# Fitting a minibinder to a tyrosine-rich surface

How does a small protein grip a surface made mostly of loops, where tyrosine rings and greasy side chains sit among charges and exposed backbone? Nonpolar groups gain from being covered, but polar groups that lose their water need new partners. This is the problem posed by a site on the DJ-1/PfpI domain-containing protein from Vulcanisaeta.

Target sequence: MKALIIVADVSYKGEYSMAVQALRQLGMEVSTGLVSKSVNVNFDIDLTGGLSEGILSNYDAVIYIGGYWAYYASTGKEIPGRVKPMVNKEVFEEILTQSVNGGKTTILPLATPAYAAKLGLLKGKKATVYPTTDLITILRNNGVEYINDNFVIDGSIITLKKVTVESLTKALSK

Starting minibinder, 81 residues: PNTEEVKKNFKLVRALEFDEGATNEDVIVFISLLDGKNIDEYIVQDDGSLLLVFDDDGHTFAVIISKKGRRLVAEIWLKKQ

This is the structural model for those sequences.
């Protein structure tokens, strides 16, 4: 089985490495695609300039690491002095839309469930999110039933309050 | 500094409210997202609130974590020039 990690922002240290560790413990081959020019991680696929046709057909699961950028993109709330990563938003939205609409196993941690909800991708679904009242309100305002659990599985969609080796391993072992 | 000094010398720039049942660890995860660090240390103030101070890109920030009713609130303050 193969997994793709889409990286927009790694501001939460350890989120990326916990994702890699959990996916590898499950016996998955892991590839990393960058949608941000300002993020310095080792990567296999450069997506900053565009999305390759048919890329998702190579993977069984996709996880989206959005960090602070996803919080900002969802809420519009800046923290003065905090530099936003240079994310190709159009590519991030396109690949996320393709994974959800194509029924690909789609893993959304932290603020990324709220971002997906704003795009209409989670309407009618049950989901969790990082538990700020603004992110939860975004879910509810976009037709998503917020569930206060560490992770929620609804069809092919997996939402996580945060990435830990435990949470991701449990979610994917079900 | 303490919370009184922060309120005097800093400007409130953001407040985030957490849902009931959120923990101090949940709030610390958010602060780590802002600073890019895993924050393991904080100072307990005389009023029971938690205070963290950090520098980022030439700015000094203070984060005050307190409870308002049944919910945690994180206030982010920026040091005045």
């Amino acid at each position: 089985m193969k997994a793709l990690i889409i990286v927009a922002d790694v501001s939460y240290k350890g989120e990326y490495s916990m994702a890699v560790q959990a996916l590898r413990q499950l016996g998955m081959e892991v590839s990393t695609g960058l949608v941000s020019k300002s993020v310095n991680v080792n990567f296999d696929i450069d997506l900053t300039g565009g999305l390759s046709e048919g890329i998702l057909s190579n993977y069984d699961a996709v996880i989206y690491i959005g960090g602070y950028w996803a919080y900002y993109a969802s809420t519009g709330k800046e923290i003065p002095g905090r530099v936003k990563p240079m994310v190709n938003k159009e590519v991030f939205e396109e690949i996320l839309t393709q994974s959800v609409n194509g029924g690909k196993t789609t893993i959304l941690p932290l603020a990324t469930p709220a971002y997906a909800a704003k795009l209409g991708l989670l309407k009618g679904k049950k989901a969790t999110v990082y538990p700020t009242t603004d992110l939860i309100t975004i879910l509810r305002n976009n037709g998503v039933e917020y569930i206060n659990d560490n992770f929620v599985i609804d069809g092919s969609i997996i939402t996580l309050k945060k990435v830990t080796v435990e949470s991701l391993t449990k979610a994917l072992s079900k | 500094p303490n919370t009184e000094e922060v309120k005097k010398n800093f400007k409130l720039v953001r407040a985030l409210e957490f849902d009931e049942g959120a923990t101090n660890e949940d709030v610390i995860v958010f602060i780590s997202l802002l600073d890019g660090k895993n924050i393991d240390e904080y100072i307990v103030q005389d009023d029971g609130s938690l205070l963290l101070v950090f520098d980022d890109d030439g700015h000094t920030f203070a984060v005050i974590i307190s409870k308002k009713g049944r919910r945690l609130v994180a206030e982010i303050w920026l040091k005045k020039q």

All structures and binding effects described here are computed predictions, with nothing measured at the bench. Each mutant is made from, and compared with, the working design, meaning the best variant so far. Residues belong to the binder unless marked as the target's.

## The first strand and second helix

Leu16, in the first strand, rests against target Tyr71. What happens when p.Leu16Ile moves its branch closer to the backbone?

Result: The mutant is far more likely to bind, by the model, and becomes the working design. Ile16 trades its old contact for target Ile79 and Thr132, while Asp19 gains contact with target Pro131. Beta-branched residues suit strands, so isoleucine may both steady this segment and fit better.

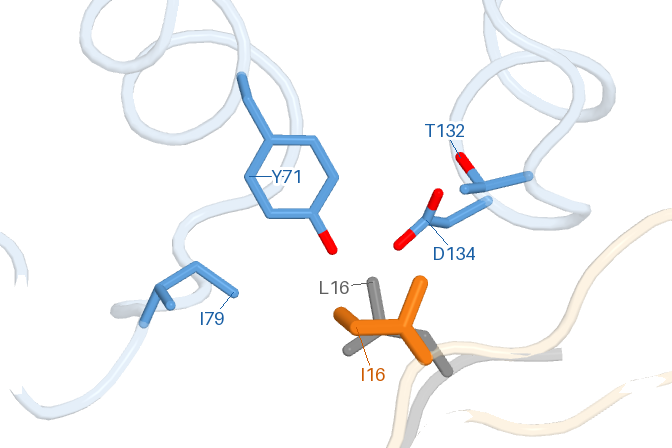
The p.Leu16Ile site, with the old side chain gray, the new one orange and target residues, including Tyr71, Ile79 and Thr132, blue. In every panel, a dashed line is a polar contact in that particular model; some don't hold up in repeat predictions, and the text doesn't count them.

Asp35, in the second helix, lies against target Lys13. How does the aromatic ring of p.Asp35Phe fare?

Result: It is predicted to boost binding and is carried forward. The binder shifts, Phe35 meets target Arg82, and both Phe30 and Leu34 gain contact with target Tyr71. A ring can lie favorably along an arginine, though the repositioning may matter as much.

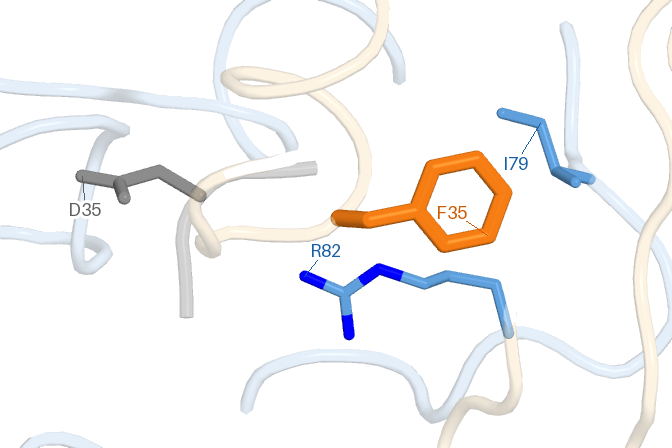
The p.Asp35Phe site near target Ile79 and Arg82, with the old binder laid onto the new pose.

The backbone of helix residue Asp26 hydrogen-bonds to target Tyr130. Does removing its charge with p.Asp26Gln matter?

Result: The substitution is predicted to be harmless but brings no gain, so Asp26 stays. The hydrogen bond survives, presumably because glutamine offers the same backbone.

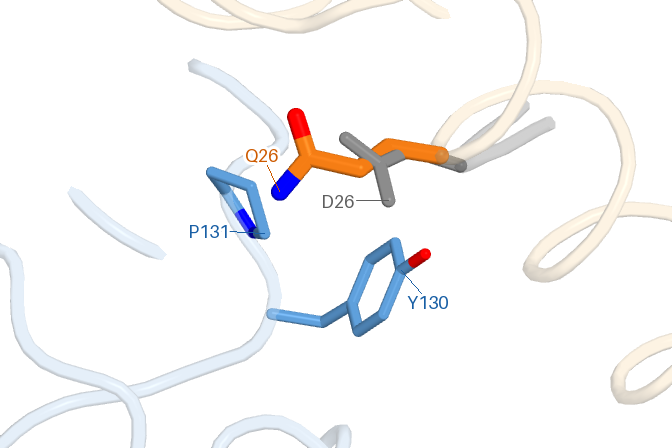
The p.Asp26Gln site beside target Tyr130 and Pro131.

## The strands and the loop after the helix

Arg71, in the fifth strand, leans on target Thr133. What does the shorter, neutral side chain of p.Arg71Gln do?

Result: Predicted binding is about the same, and Arg71 is kept. Glutamine only grazes the threonine, suggesting that this contact contributes little.

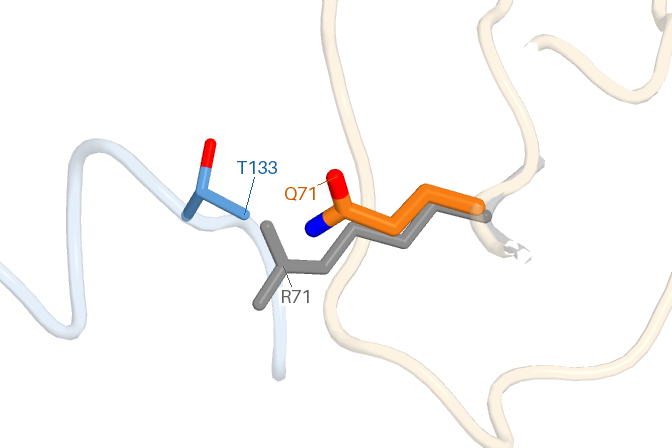
The p.Arg71Gln site with target Thr133.

First-strand Val13 touches target Pro80, while loop residue Gly36 skims target Val10, Ser11 and Arg82. What follows from p.Val13Thr + p.Gly36Leu?

Result: The pair is predicted to be tolerated, without displacing the working design. Threonine, shaped much like valine, keeps the proline contact, and Leu36 reaches target Asp9, Val10 and Ser11. Contacts lost between the helix and target Tyr12 and Leu135 may offset that gain.

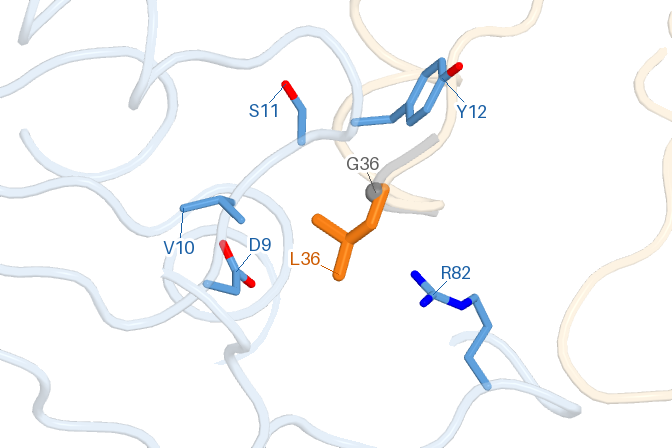
The p.Gly36Leu site near target Asp9, Val10 and Ser11.

## Around target Tyr130 to Thr133

Phe30 extends from the helix to target Tyr71, Tyr130, Thr132 and Leu135. How does another hydrophobic shape, p.Phe30Ile, compare?

Result: It is expected to hurt badly and is dropped. Of those partners, Ile30 retains only target Tyr130. Isoleucine probably lacks the reach and flat face needed to span this patch.

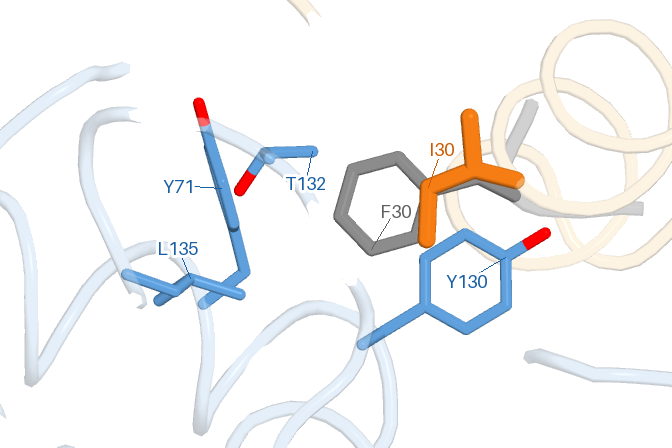
The p.Phe30Ile site among target Tyr71, Tyr130, Thr132 and Leu135.

Val13 meets target Pro80, and Phe18, farther along the strand, covers target Tyr130 and Thr132. What is the effect of p.Val13Glu + p.Phe18Thr?

Result: By the model, this mutant is much less likely to bind, and it is set aside. Glu13 still touches the proline, but Thr18 merely brushes the target, and Glu17 loses a hydrogen bond to target Thr133. Losing the ring is a plausible cause, although the new charge cannot be excluded.

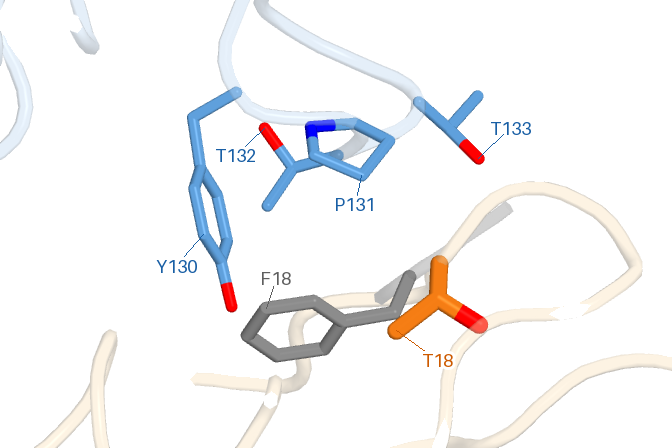
The p.Phe18Thr site facing target Tyr130, Pro131, Thr132 and Thr133.

Glu17 lies against target Thr133, hydrogen-bonding through both backbone and side chain. Does p.Glu17Met change the picture?

Result: It is expected neither to help nor to hurt, so Glu17 remains. Methionine loses the side-chain bond but preserves the packing and backbone bonds, which appear to matter more.

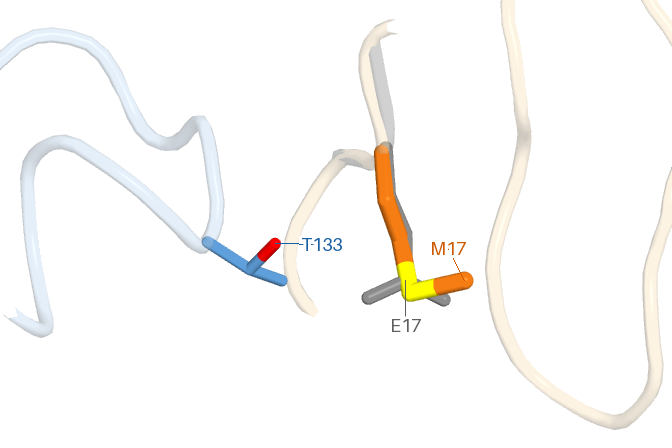
The p.Glu17Met site next to target Thr133.

## The helix face and the target's Lys77 to Arg82 loop

Phe35 sits against target Arg82, while fifth-strand Leu78 only just reaches target Pro80 and Gly81. Where does p.Phe35Gln + p.Leu78Tyr lead?

Result: The pair is predicted to diminish binding and is not kept. Gln35 makes a backbone hydrogen bond to the arginine in place of the ring's packing, and Tyr78 finds no lasting partner. This fits a preference for a ring at position 35, though either substitution could contribute.

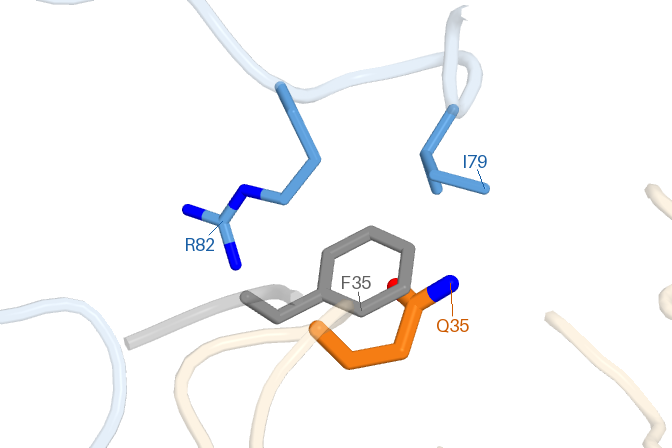
The p.Phe35Gln site with target Ile79 and Arg82.

On the helix, Leu33 contacts target Tyr12, Gly67 and Leu110. Leu34 nestles among target Tyr68, Tyr71 and Ile79, its backbone bonded to target Arg82. How does p.Leu33Ser + p.Leu34Tyr fare?

Result: It is predicted to be very damaging, so both leucines stay. Tyr34 keeps its neighbors and adds hydrogen bonds to the backbone of target Lys77 and Glu78, but Ser33 touches only target Tyr12, and Phe35 leaves target Arg82. Lost nonpolar contact at 33, crowding at 34, or both may outweigh the new bonds.

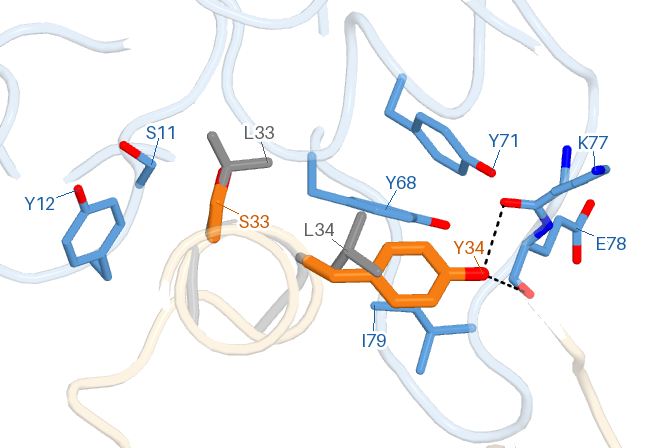
The p.Leu33Ser + p.Leu34Tyr sites amid target Tyr12, Tyr68, Tyr71, Lys77, Glu78 and Ile79.

Phe30 spans target Tyr71, Tyr130, Thr132 and Leu135. What if p.Phe30Tyr adds a hydroxyl?

Result: The substitution is predicted to be harmful, though less so than isoleucine, and is discarded. Tyr30 exchanges target Leu135 for Leu110, while Leu34 loses target Ile79. The ring seems to preserve much of the fit, but its hydroxyl may be awkward to bury.

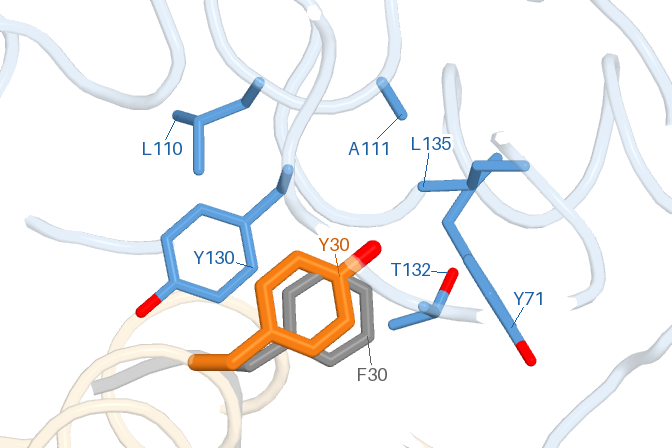
The p.Phe30Tyr site among target Tyr71, Leu110, Tyr130, Thr132 and Leu135.

First-strand Arg14 runs alongside target Lys77 and hydrogen-bonds to the backbone of target Glu78. What comes of shortening it with p.Arg14Ser?

Result: The mutant is about as likely to bind, by the model, and Arg14 is retained. Serine hardly reaches the loop, but a new hydrogen bond between Ala15's backbone and target Lys77 may compensate.

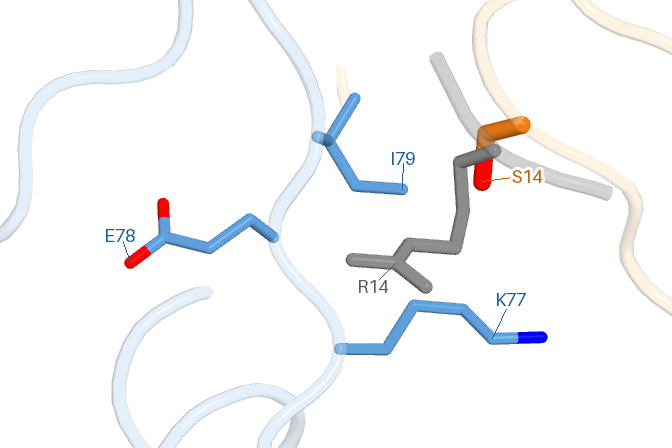
The p.Arg14Ser site beside target Lys77, Glu78 and Ile79.

## Near target Tyr12 and Ile79

Loop residue Asp19 touches target Pro131 and Ile136, sharing a backbone hydrogen bond with the proline. Gly36 lightly contacts target Val10, Ser11 and Arg82. What does p.Asp19Gly + p.Gly36Lys bring?

Result: Predicted binding falls sharply, and neither substitution is kept. Gly19 retains only the backbone bond. Lys36 forms a salt bridge with target Asp9 but approaches the positive target Arg82. Lost packing, a looser loop and charge repulsion are all possible causes.

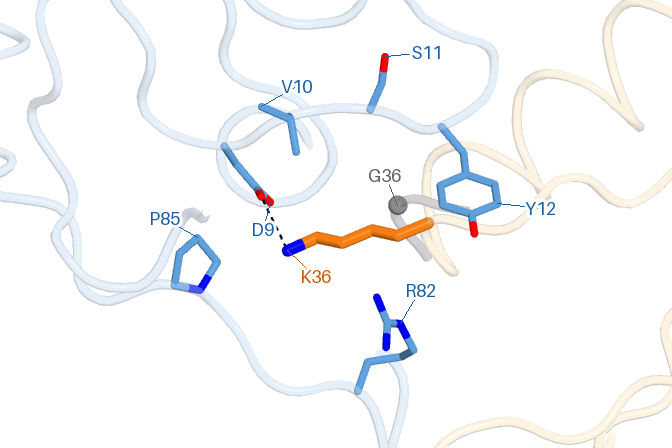
The p.Gly36Lys site near target Asp9, Ser11 and Arg82.

Leu33 rests on target Tyr12, Gly67 and Leu110, and third-strand Asp56 grazes target Arg82. How does p.Leu33Phe + p.Asp56Ala compare?

Result: The pair is predicted to be advantageous and enters the working design. Phe33 contacts target Tyr12, Glu15, Leu110 and Lys162, and its backbone bonds to target Ser11. Ala56 scarcely meets the target, but neighboring Asp57 gains a salt bridge with target Arg82 and a hydrogen bond to the backbone of target Val83. The benefit could come from the larger ring, the new polar contacts, or both.

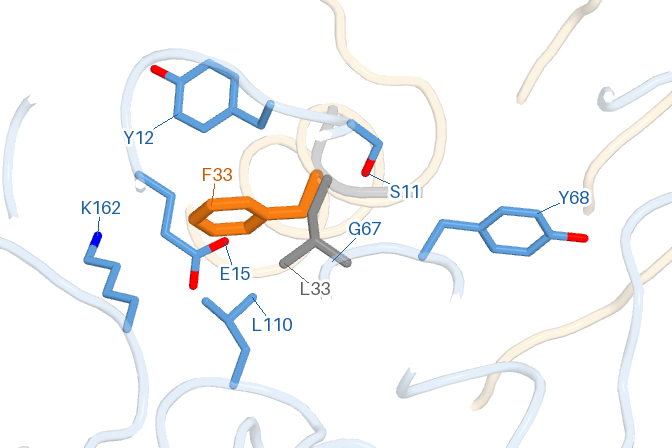
The p.Leu33Phe site among target Ser11, Tyr12, Glu15, Leu110 and Lys162.

Loop residue Asn38 both touches and hydrogen-bonds to target Tyr12. What happens with p.Asn38Tyr?

Result: The substitution is predicted to be neutral, so Asn38 stays. Tyr38 keeps the contact without the hydrogen bond, perhaps making up the difference with its broader surface.

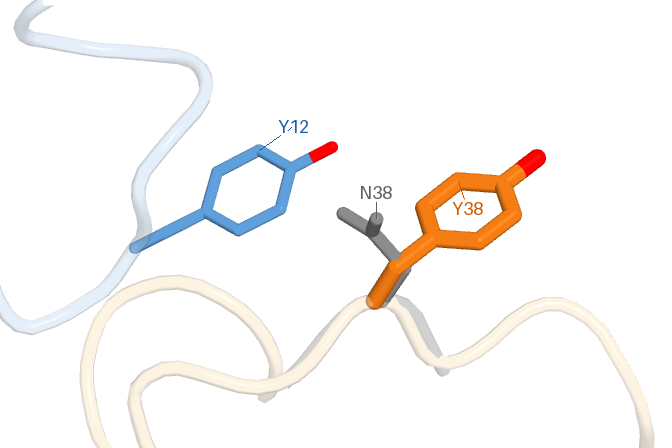
The p.Asn38Tyr site beside target Tyr12.

Ile76, in the fifth strand, meets target Ile79. How does the long, charged side chain of p.Ile76Arg do here?

Result: It is predicted to diminish binding greatly and is rejected. Arg76 swaps the nonpolar contact for a hydrogen bond to the backbone of target Glu78, while Arg14 loses its own bond there. The binder seems to give up packing merely to exchange one donor for another.

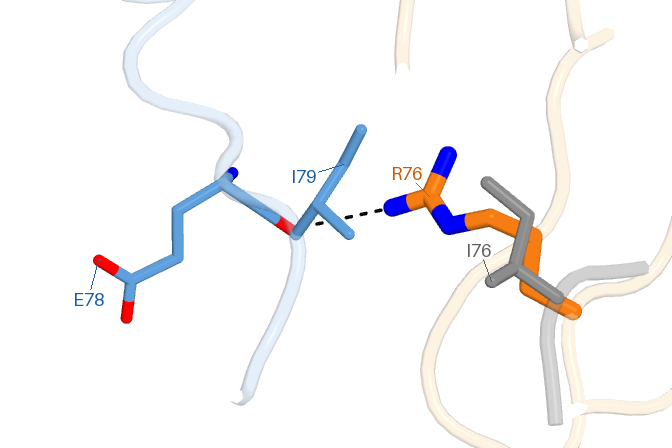
The p.Ile76Arg site with target Glu78 and Ile79.

## What this target wants from a binder

The best design overall carries p.Leu16Ile + p.Leu33Phe + p.Asp35Phe + p.Asp56Ala. By the model, it is far more likely to bind than the starting design, and its interface is predicted with confidence.

Final sequence: PNTEEVKKNFKLVRAIEFDEGATNEDVIVFISFLFGKNIDEYIVQDDGSLLLVFDADGHTFAVIISKKGRRLVAEIWLKKQ

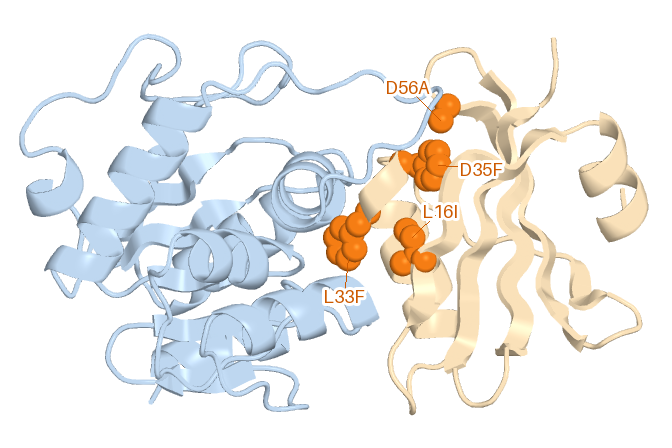
The final complex, with the target pale blue, the binder pale orange and side chains that differ from the start as orange spheres.

The predictions favor a helix with a broad hydrophobic face: phenylalanine at 30, in preference to isoleucine or tyrosine, and phenylalanine at 35 against target Arg82. On the strands, they favor isoleucine at 16 and 76. Paired substitutions suggest, less firmly, a large nonpolar residue at 33, with Phe33 and Ala56 the best combination tried, and keeping Phe18, Asp19 and Leu34.

Positions 17 and 26, which hydrogen-bond through their backbones, tolerate the alternatives tried, as do 14, 38 and 71. The predictions argue against shrinking the large hydrophobic side chains or trading their contacts for polar ones: several mutants gain a hydrogen bond or salt bridge while losing packing, and are much less likely to bind, by the model.